# Reading the interface between a minibinder and a DUF211 protein

The target was a DUF211 domain-containing protein from Thermoproteaceae.

Target sequence: MSGGDEPLLRRVVLDVDAPSELEIIKLANELGRIKGVAAVYVKVEETDVGVLGLRIVMEGSIDFNEIRRVIEVNGAVIRSIDEVSVGEYILKG

Starting binder sequence: SSKFERIGPFDTMEELRKAMKEVGFPESFKPNFSPDDKLSVYLGYPNGYLVMKENNKFYVMLPV

The two are predicted to dock like this:
Amino acid sequence: MSGGDEPLLRRVVLDVDAPSELEIIKLANELGRIKGVAAVYVKVEETDVGVLGLRIVMEGSIDFNEIRRVIEVNGAVIRSIDEVSVGEYILKG
Amino acid sequence: SSKFERIGPFDTMEELRKAMKEVGFPESFKPNFSPDDKLSVYLGYPNGYLVMKENNKFYVMLPV
């Protein structure tokens, strides 16, 4: 069961493009319901015609595939994964 | 669709923190909004504690 071998993420930072009609409160709330999520931060970094550029930070013990699923169900797309932490400690780079 | 009551506006993080305490947010929930944030939301576990910064004002968002 190869899907179960992936480590749970302690922290992740994402750059996400979302449709401009998406309510970021709704997205944050849905991400927060993922098993193991302790906190969610969603910031609008950019606005363009029809698109929001979001920075999303999550902490906990989280299956990344669940994060991707929730983002994609809301019509958004992950543009990049900017930071990832695995293990008990969060190191600053 | 979100169903939240918006409490505020508050002009400063100090006012926001006071409001959070009054409505029972845990001391461990410590949002850290950047001065550059124009629209951002923090949500924390376990009860979905939610605060928002919008147009240099702060809000506590209580589920209804």

All structures and binding outcomes here were predicted by computer modelling of the interface, not measured.

## The paired strands and their flanking loops

Round 1 made the binder mutations S2->L and D37->W. Predicted recognition of the target was poorer than in the starting binder, which remained the working design. In the binder's loops, S2 had only grazed target E23, but D37 had made a hydrogen bond to target Y41 and a salt bridge to target K43. Tryptophan has no charge to offer that lysine, a plausible cost, although the variant could not be placed reliably on the target.

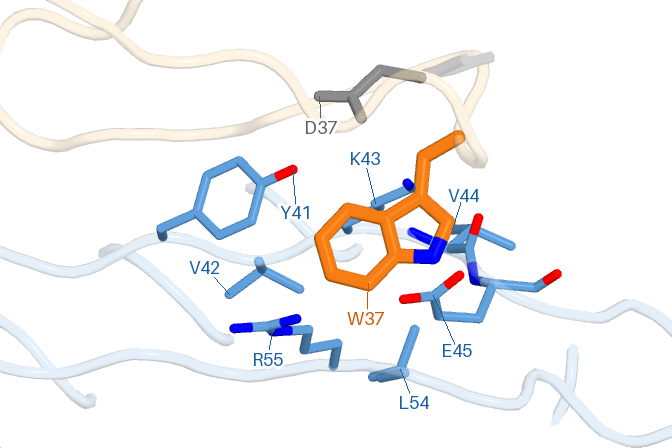
D37->W, overlaid on the earlier design's pose, with the old side chain gray, the new one orange, and target residues including Y41 and K43 blue. Each close-up shows one of several predicted models, with close polar atoms joined by dashes; the text counts only contacts that most of the models share.

Round 2 tried L39->Q and L43->A, both in the binder's second strand. Of the two designs, the better predicted binder was by far the variant, which became the working design. The strand kept its backbone hydrogen bonds to target V44 and V40, and glutamine lay against target I24 and V44 as leucine had. Binder L43 had rested on N29 of the target helix, whereas alanine sat against target A28. Binder V41, L50 and M61 also gained contacts with target A28, N29 and I25, respectively. The smaller residue may have let the binder's sheet settle against the helix, though neither mutation was tested alone.

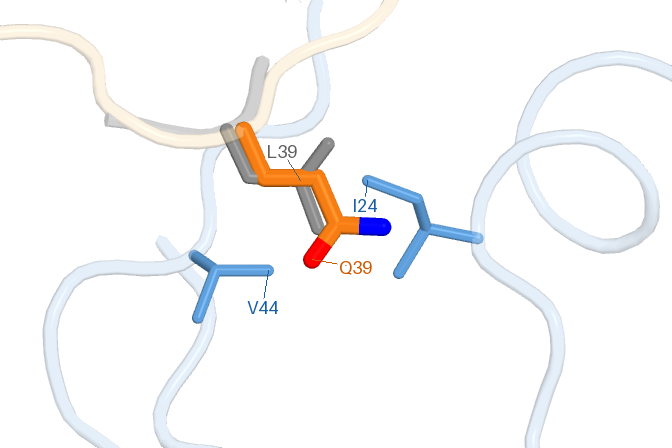
L39->Q beside target I24 and V44.

Round 3 combined Q39->R with N47->P. The mutations boosted predicted affinity, and both were carried forward. Arginine kept the backbone bond and packing with target V44 but lost touch with target I24. In the binder loop, N47 had lacked a steady partner, while proline leaned on target R33. Proline also restricts backbone motion, so it may have steadied the loop in a useful shape.

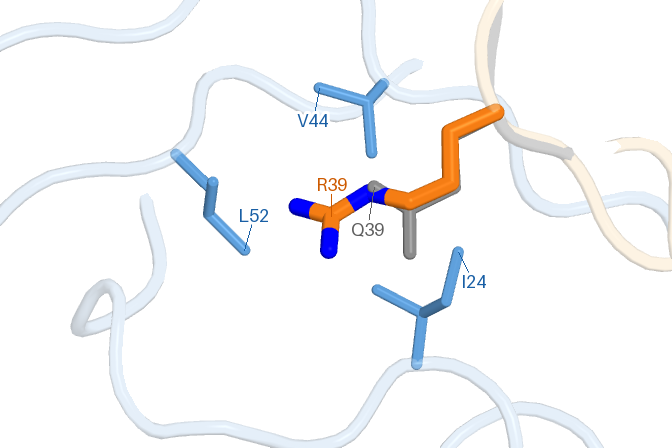
Q39->R beside target I24, V44 and L52.

Round 4 introduced V41->Y and A43->V. The variant was expected to lose much affinity and was set aside. Both positions kept their backbone bonds, but the new tyrosine touched target I24, I25 and V42, giving up A28. The new valine still met target A28, while binder L50 lost target A28 and N29, and binder M52 lost target I25. Extra bulk between sheet and helix probably disturbed the neighbouring side chains.

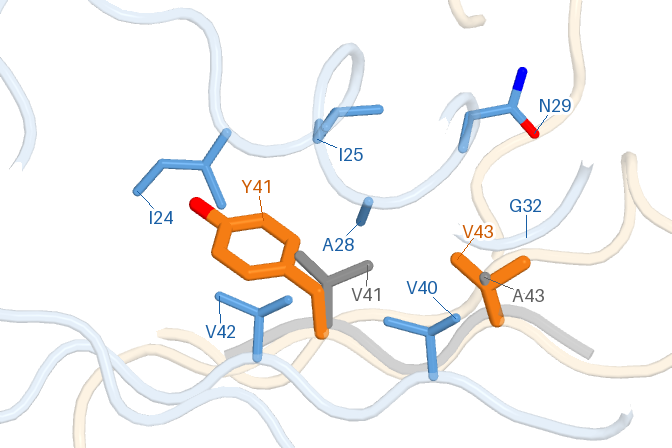
V41->Y and A43->V among target I24, I25, A28, V40 and V42.

Round 5 paired F4->Y with G44->N. What these did was sharply reduce predicted binding, so neither was kept. In the binder's first strand, F4 had lain against target I25 and N29; tyrosine kept the former contact and hydrogen-bonded to the latter residue. Binder G44 had only brushed target A38 and A39, whereas asparagine settled on target A39, and binder P47 lost target R33. A new hydrogen bond need not repay lost packing, since polar groups must shed water to form it.

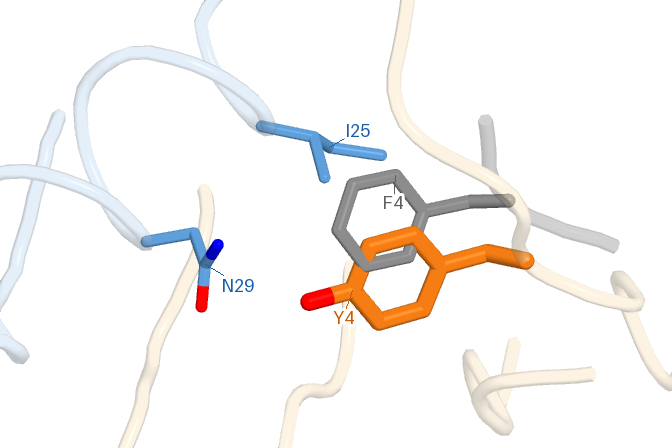
F4->Y beside target I25 and N29.

Round 6 tested R39->N and V41->A. Predicted recognition was about equal to that of the working design, which stayed in place. Asparagine preserved the contacts with target V44, and alanine still reached target I24 and I25, though not A28. Binder D37 lost its salt bridge, while binder F4 gained target K26. The gains and losses may have cancelled, with the backbone pairing intact.

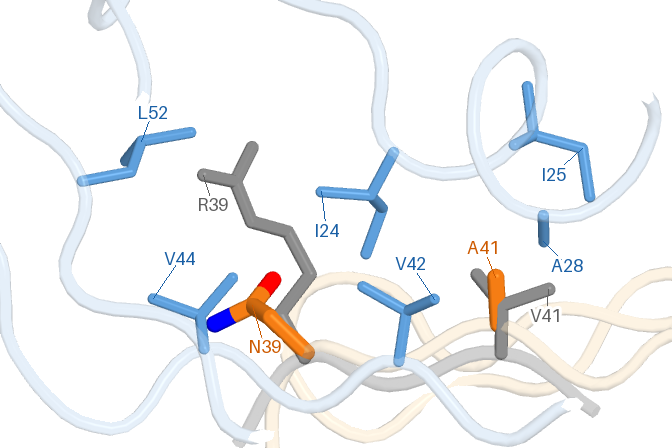
V41->A and R39->N near target I24, I25, A28, V42 and V44.

## The sheet facing the target helix

Round 7 made R39->L and P63->E. Between the variant and the working design, the model favored the variant, and both mutations were adopted. Leucine restored nonpolar contact with target I24. In the binder's fourth strand, P63 had made no lasting contact, but glutamate formed a hydrogen bond to target N29 and a salt bridge to target R33. The backbone of binder G48 also bonded to target N29, while binder Y45 let go of target A38. Either the added packing or the new polar contacts could explain the gain.

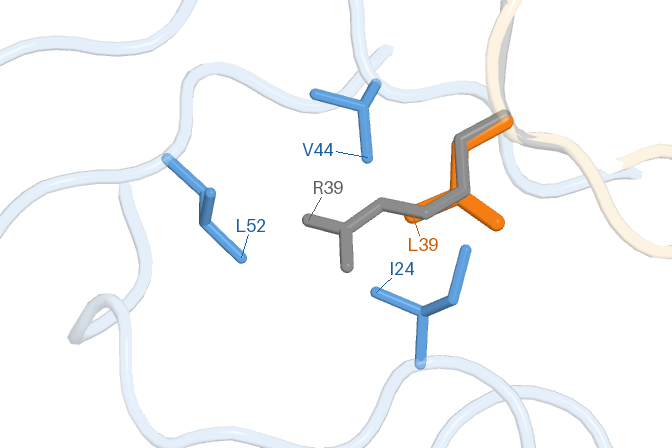
R39->L beside target I24, V44 and L52.

Round 8 tried S40->V and L50->Q. These mutations severely compromised predicted affinity and were dropped. L50, in the binder's third strand, had spanned target I25, A28 and N29; glutamine replaced that packing with a hydrogen bond to the backbone of target I25, probably a poor trade on a largely nonpolar patch. Valine touched target Y41 and K43 as serine had, but binder D37 lost its hydrogen bond to target Y41.

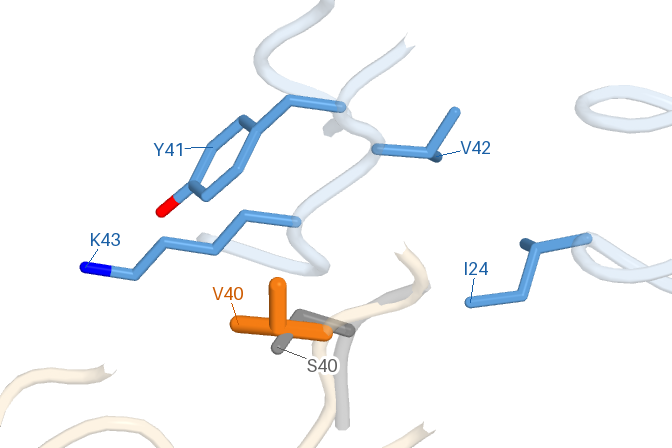
S40->V beside target Y41, V42 and K43.

Round 9 combined K30->D with L50->I. The variant was predicted to lose a great deal of affinity, so the working design stood. Binder loop position 30 had no steady target contact before or after. Isoleucine kept target I25 and N29 but missed A28. Binder G48 and E63 lost their hydrogen bonds to target N29, although binder Y45 regained target A38. Isoleucine branches closer to the backbone than leucine, suggesting that shape mattered here, though an indirect effect of the charge reversal remained possible.

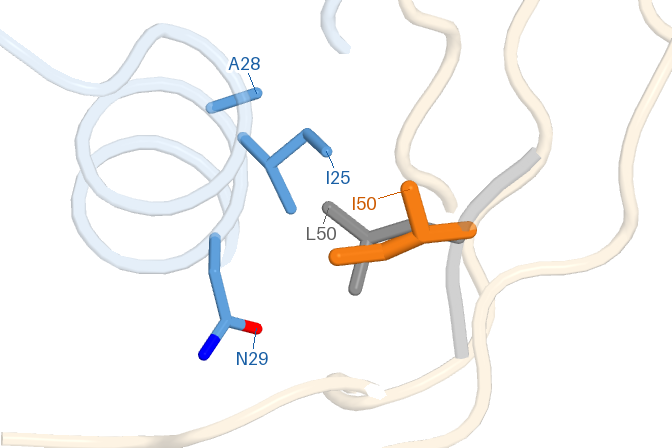
L50->I beside target I25, A28 and N29.

Round 10 introduced D37->K and A43->W. Their effect was to reduce modelled binding greatly, and neither was retained. No reliable bound arrangement emerged, leaving only the old contacts to reason from. Lysine would put a positive charge where aspartate had paired with target K43, and tryptophan would need far more room than alanine had occupied against target A28.

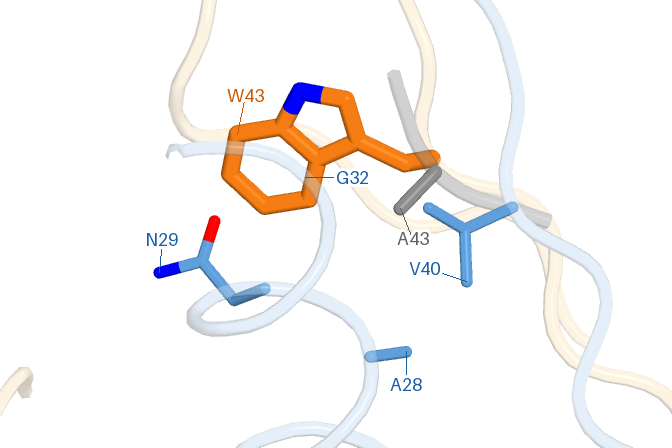
A43->W, overlaid on the earlier design's pose, near target A28, N29, G32 and V40.

Round 11 paired V41->I with A43->F. Predicted recognition was far poorer than in the working design, which was kept. Binder V41 had nestled against target I24, I25 and A28, with binder A43 also on A28. The variant's placement was too uncertain to read new contacts. As in round 4, enlarging both residues probably overfilled the space beside the helix.

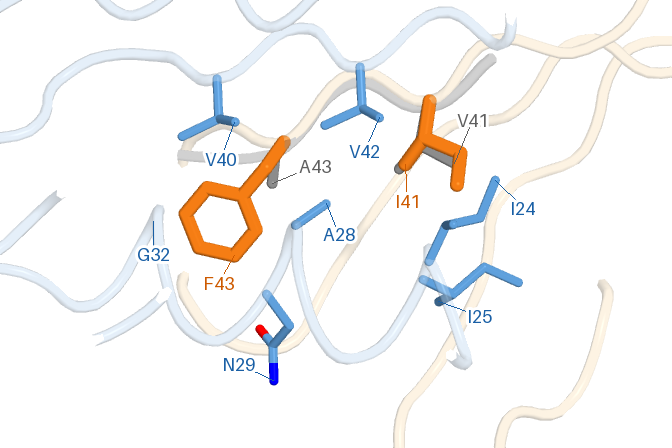
V41->I and A43->F among target I24, I25, A28, N29 and G32.

Round 12 tested F4->H and L50->Y. Of the two designs, the working design was much the better predicted binder, and it stayed. Histidine retained only target I25 from phenylalanine's contacts with I25, K26 and N29. Tyrosine touched and hydrogen-bonded to target N29, but gave up leucine's hold on target I25 and A28. Both covered less of the helix, a likely reason for the decline.

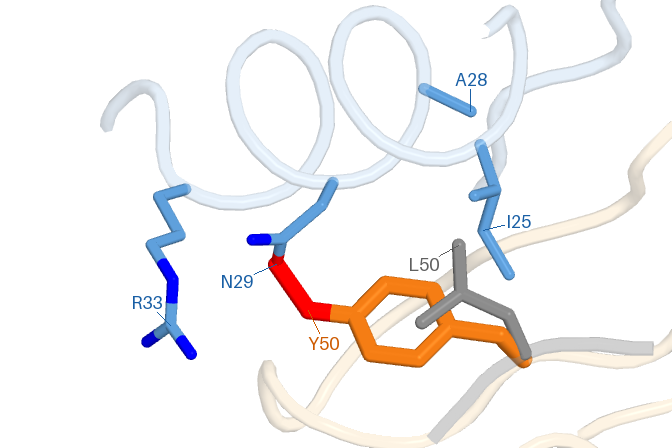
L50->Y beside target I25, A28, N29 and R33.

## The second strand and the polar rim

Round 13 made F4->L and S40->D. The mutations heavily compromised computed affinity and were discarded. Leucine only skimmed target I25 and N29, where the aromatic ring had packed. The new aspartate kept serine's contacts with target Y41 and K43 and added a hydrogen bond to that tyrosine, but binder D37 lost both partners. The two acidic side chains may have competed for one site.

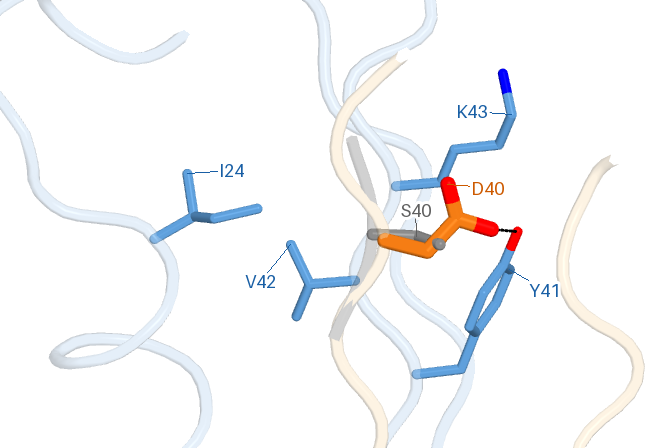
S40->D beside target Y41, V42 and K43.

Round 14 tried L39->R and E63->Q. The variant was expected to lose affinity and was not carried forward. Arginine again held target V44 but lacked leucine's contact with target I24. Glutamine hydrogen-bonded to target N29 and R33 but, being neutral, could not keep the salt bridge. This agreed with round 7, still without separating the value of the packing from that of the charge.

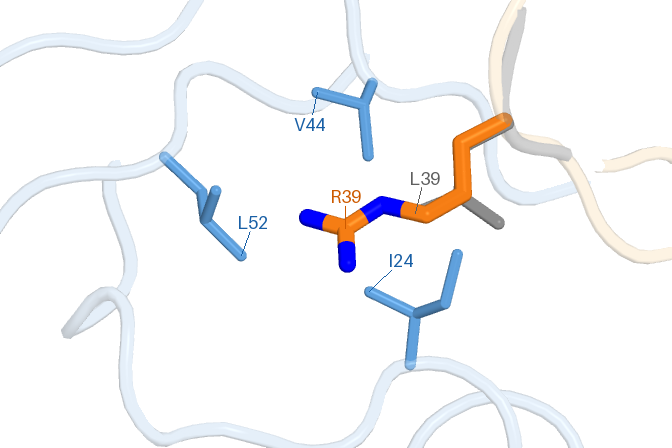
L39->R beside target I24, V44 and L52.

Round 15 combined S40->V with P47->Q. Together they reduced predicted binding, leaving the working design unchanged. Valine still met target Y41 and K43, and glutamine took over proline's contact with target R33. However, binder D37 lost its packing against target K43 and, as in round 8, its hydrogen bond to target Y41. The branched valine may have crowded the aspartate, or the loop may have loosened without proline.

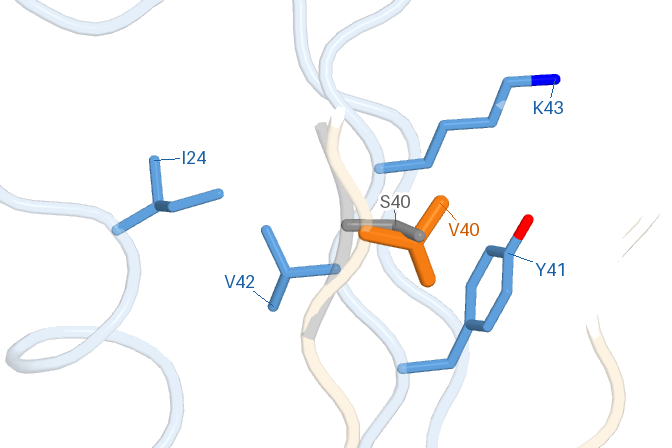
S40->V near target I24, Y41, V42 and K43.

Round 16 introduced L39->K and G44->A. Predicted recognition roughly matched that of the working design, which was retained. Lysine, whose side chain has a long nonpolar stem, preserved leucine's contacts with target I24 and V44. Alanine, like glycine, hardly reached the target. Binder Y45 gained contacts with target N29, G32 and A38, perhaps offsetting those lost by binder A43, P47 and G48.

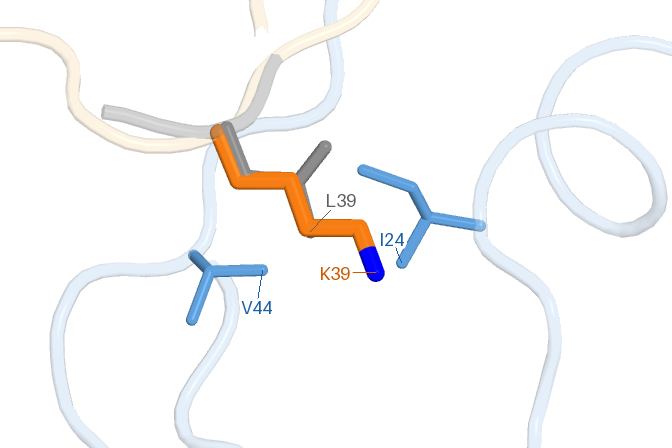
L39->K beside target I24 and V44.

Round 17 paired D36->S with L39->Y. The better predicted binder, by a wide margin, was the working design, so neither mutation was kept. Serine faintly touched target K43, where binder D36 had lacked a steady partner, and tyrosine kept leucine's contacts with target I24 and V44. Binder G48 lost its bond to target N29 as binder Y45 regained target A38, but a similar exchange had been tolerated in round 16. The contacts did not explain so large a drop.

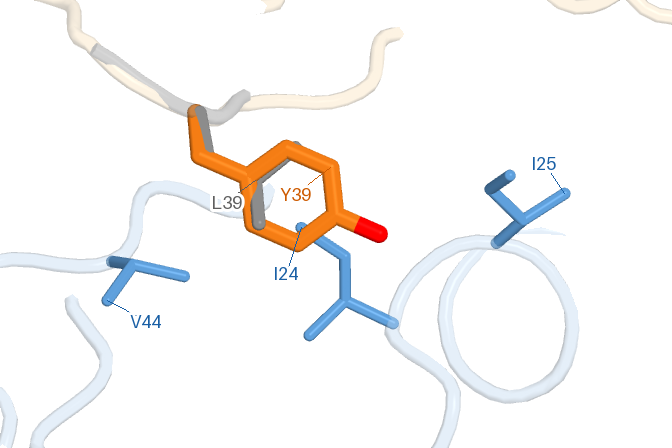
L39->Y beside target I24, I25 and V44.

## The whole interface

The best design overall was the working design from round 7, which differed from the start by L43->A, N47->P and P63->E. It was predicted to bind far better than the starting binder, and its interface was modelled with confidence.

Final binder sequence: SSKFERIGPFDTMEELRKAMKEVGFPESFKPNFSPDDKLSVYAGYPPGYLVMKENNKFYVMLEV

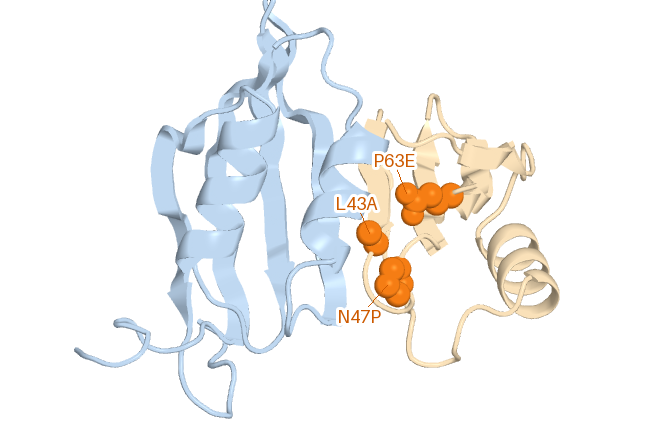
The final complex, with the target pale blue, the binder pale orange, and side chains that differ from the start as orange spheres.

The predictions favored a binder strand that paired, through the backbone of positions 39, 41 and 43, with target V44, V42 and V40. The side chains facing the helix were best kept small: alanine at binder position 43, and valine or possibly alanine at 41. Binder position 39 was more permissive, with leucine or lysine reaching target I24, although the tyrosine variant fared poorly.

Across target I25, A28 and N29, the predictions favored nonpolar cover from binder F4 and L50, supported by M52 and M61. At the rim they favored acidic residues opposite basic ones, binder D37 with target K43 and binder E63 with target R33, along with serine at binder position 40 and proline at 47.

The changes to avoid in the binder appeared to be added bulk at 41 and 43, polar or differently shaped replacements at 4 and 50, valine or aspartate at 40, and removal of either acidic charge. Because every round changed two residues, each of these preferences remained an inference.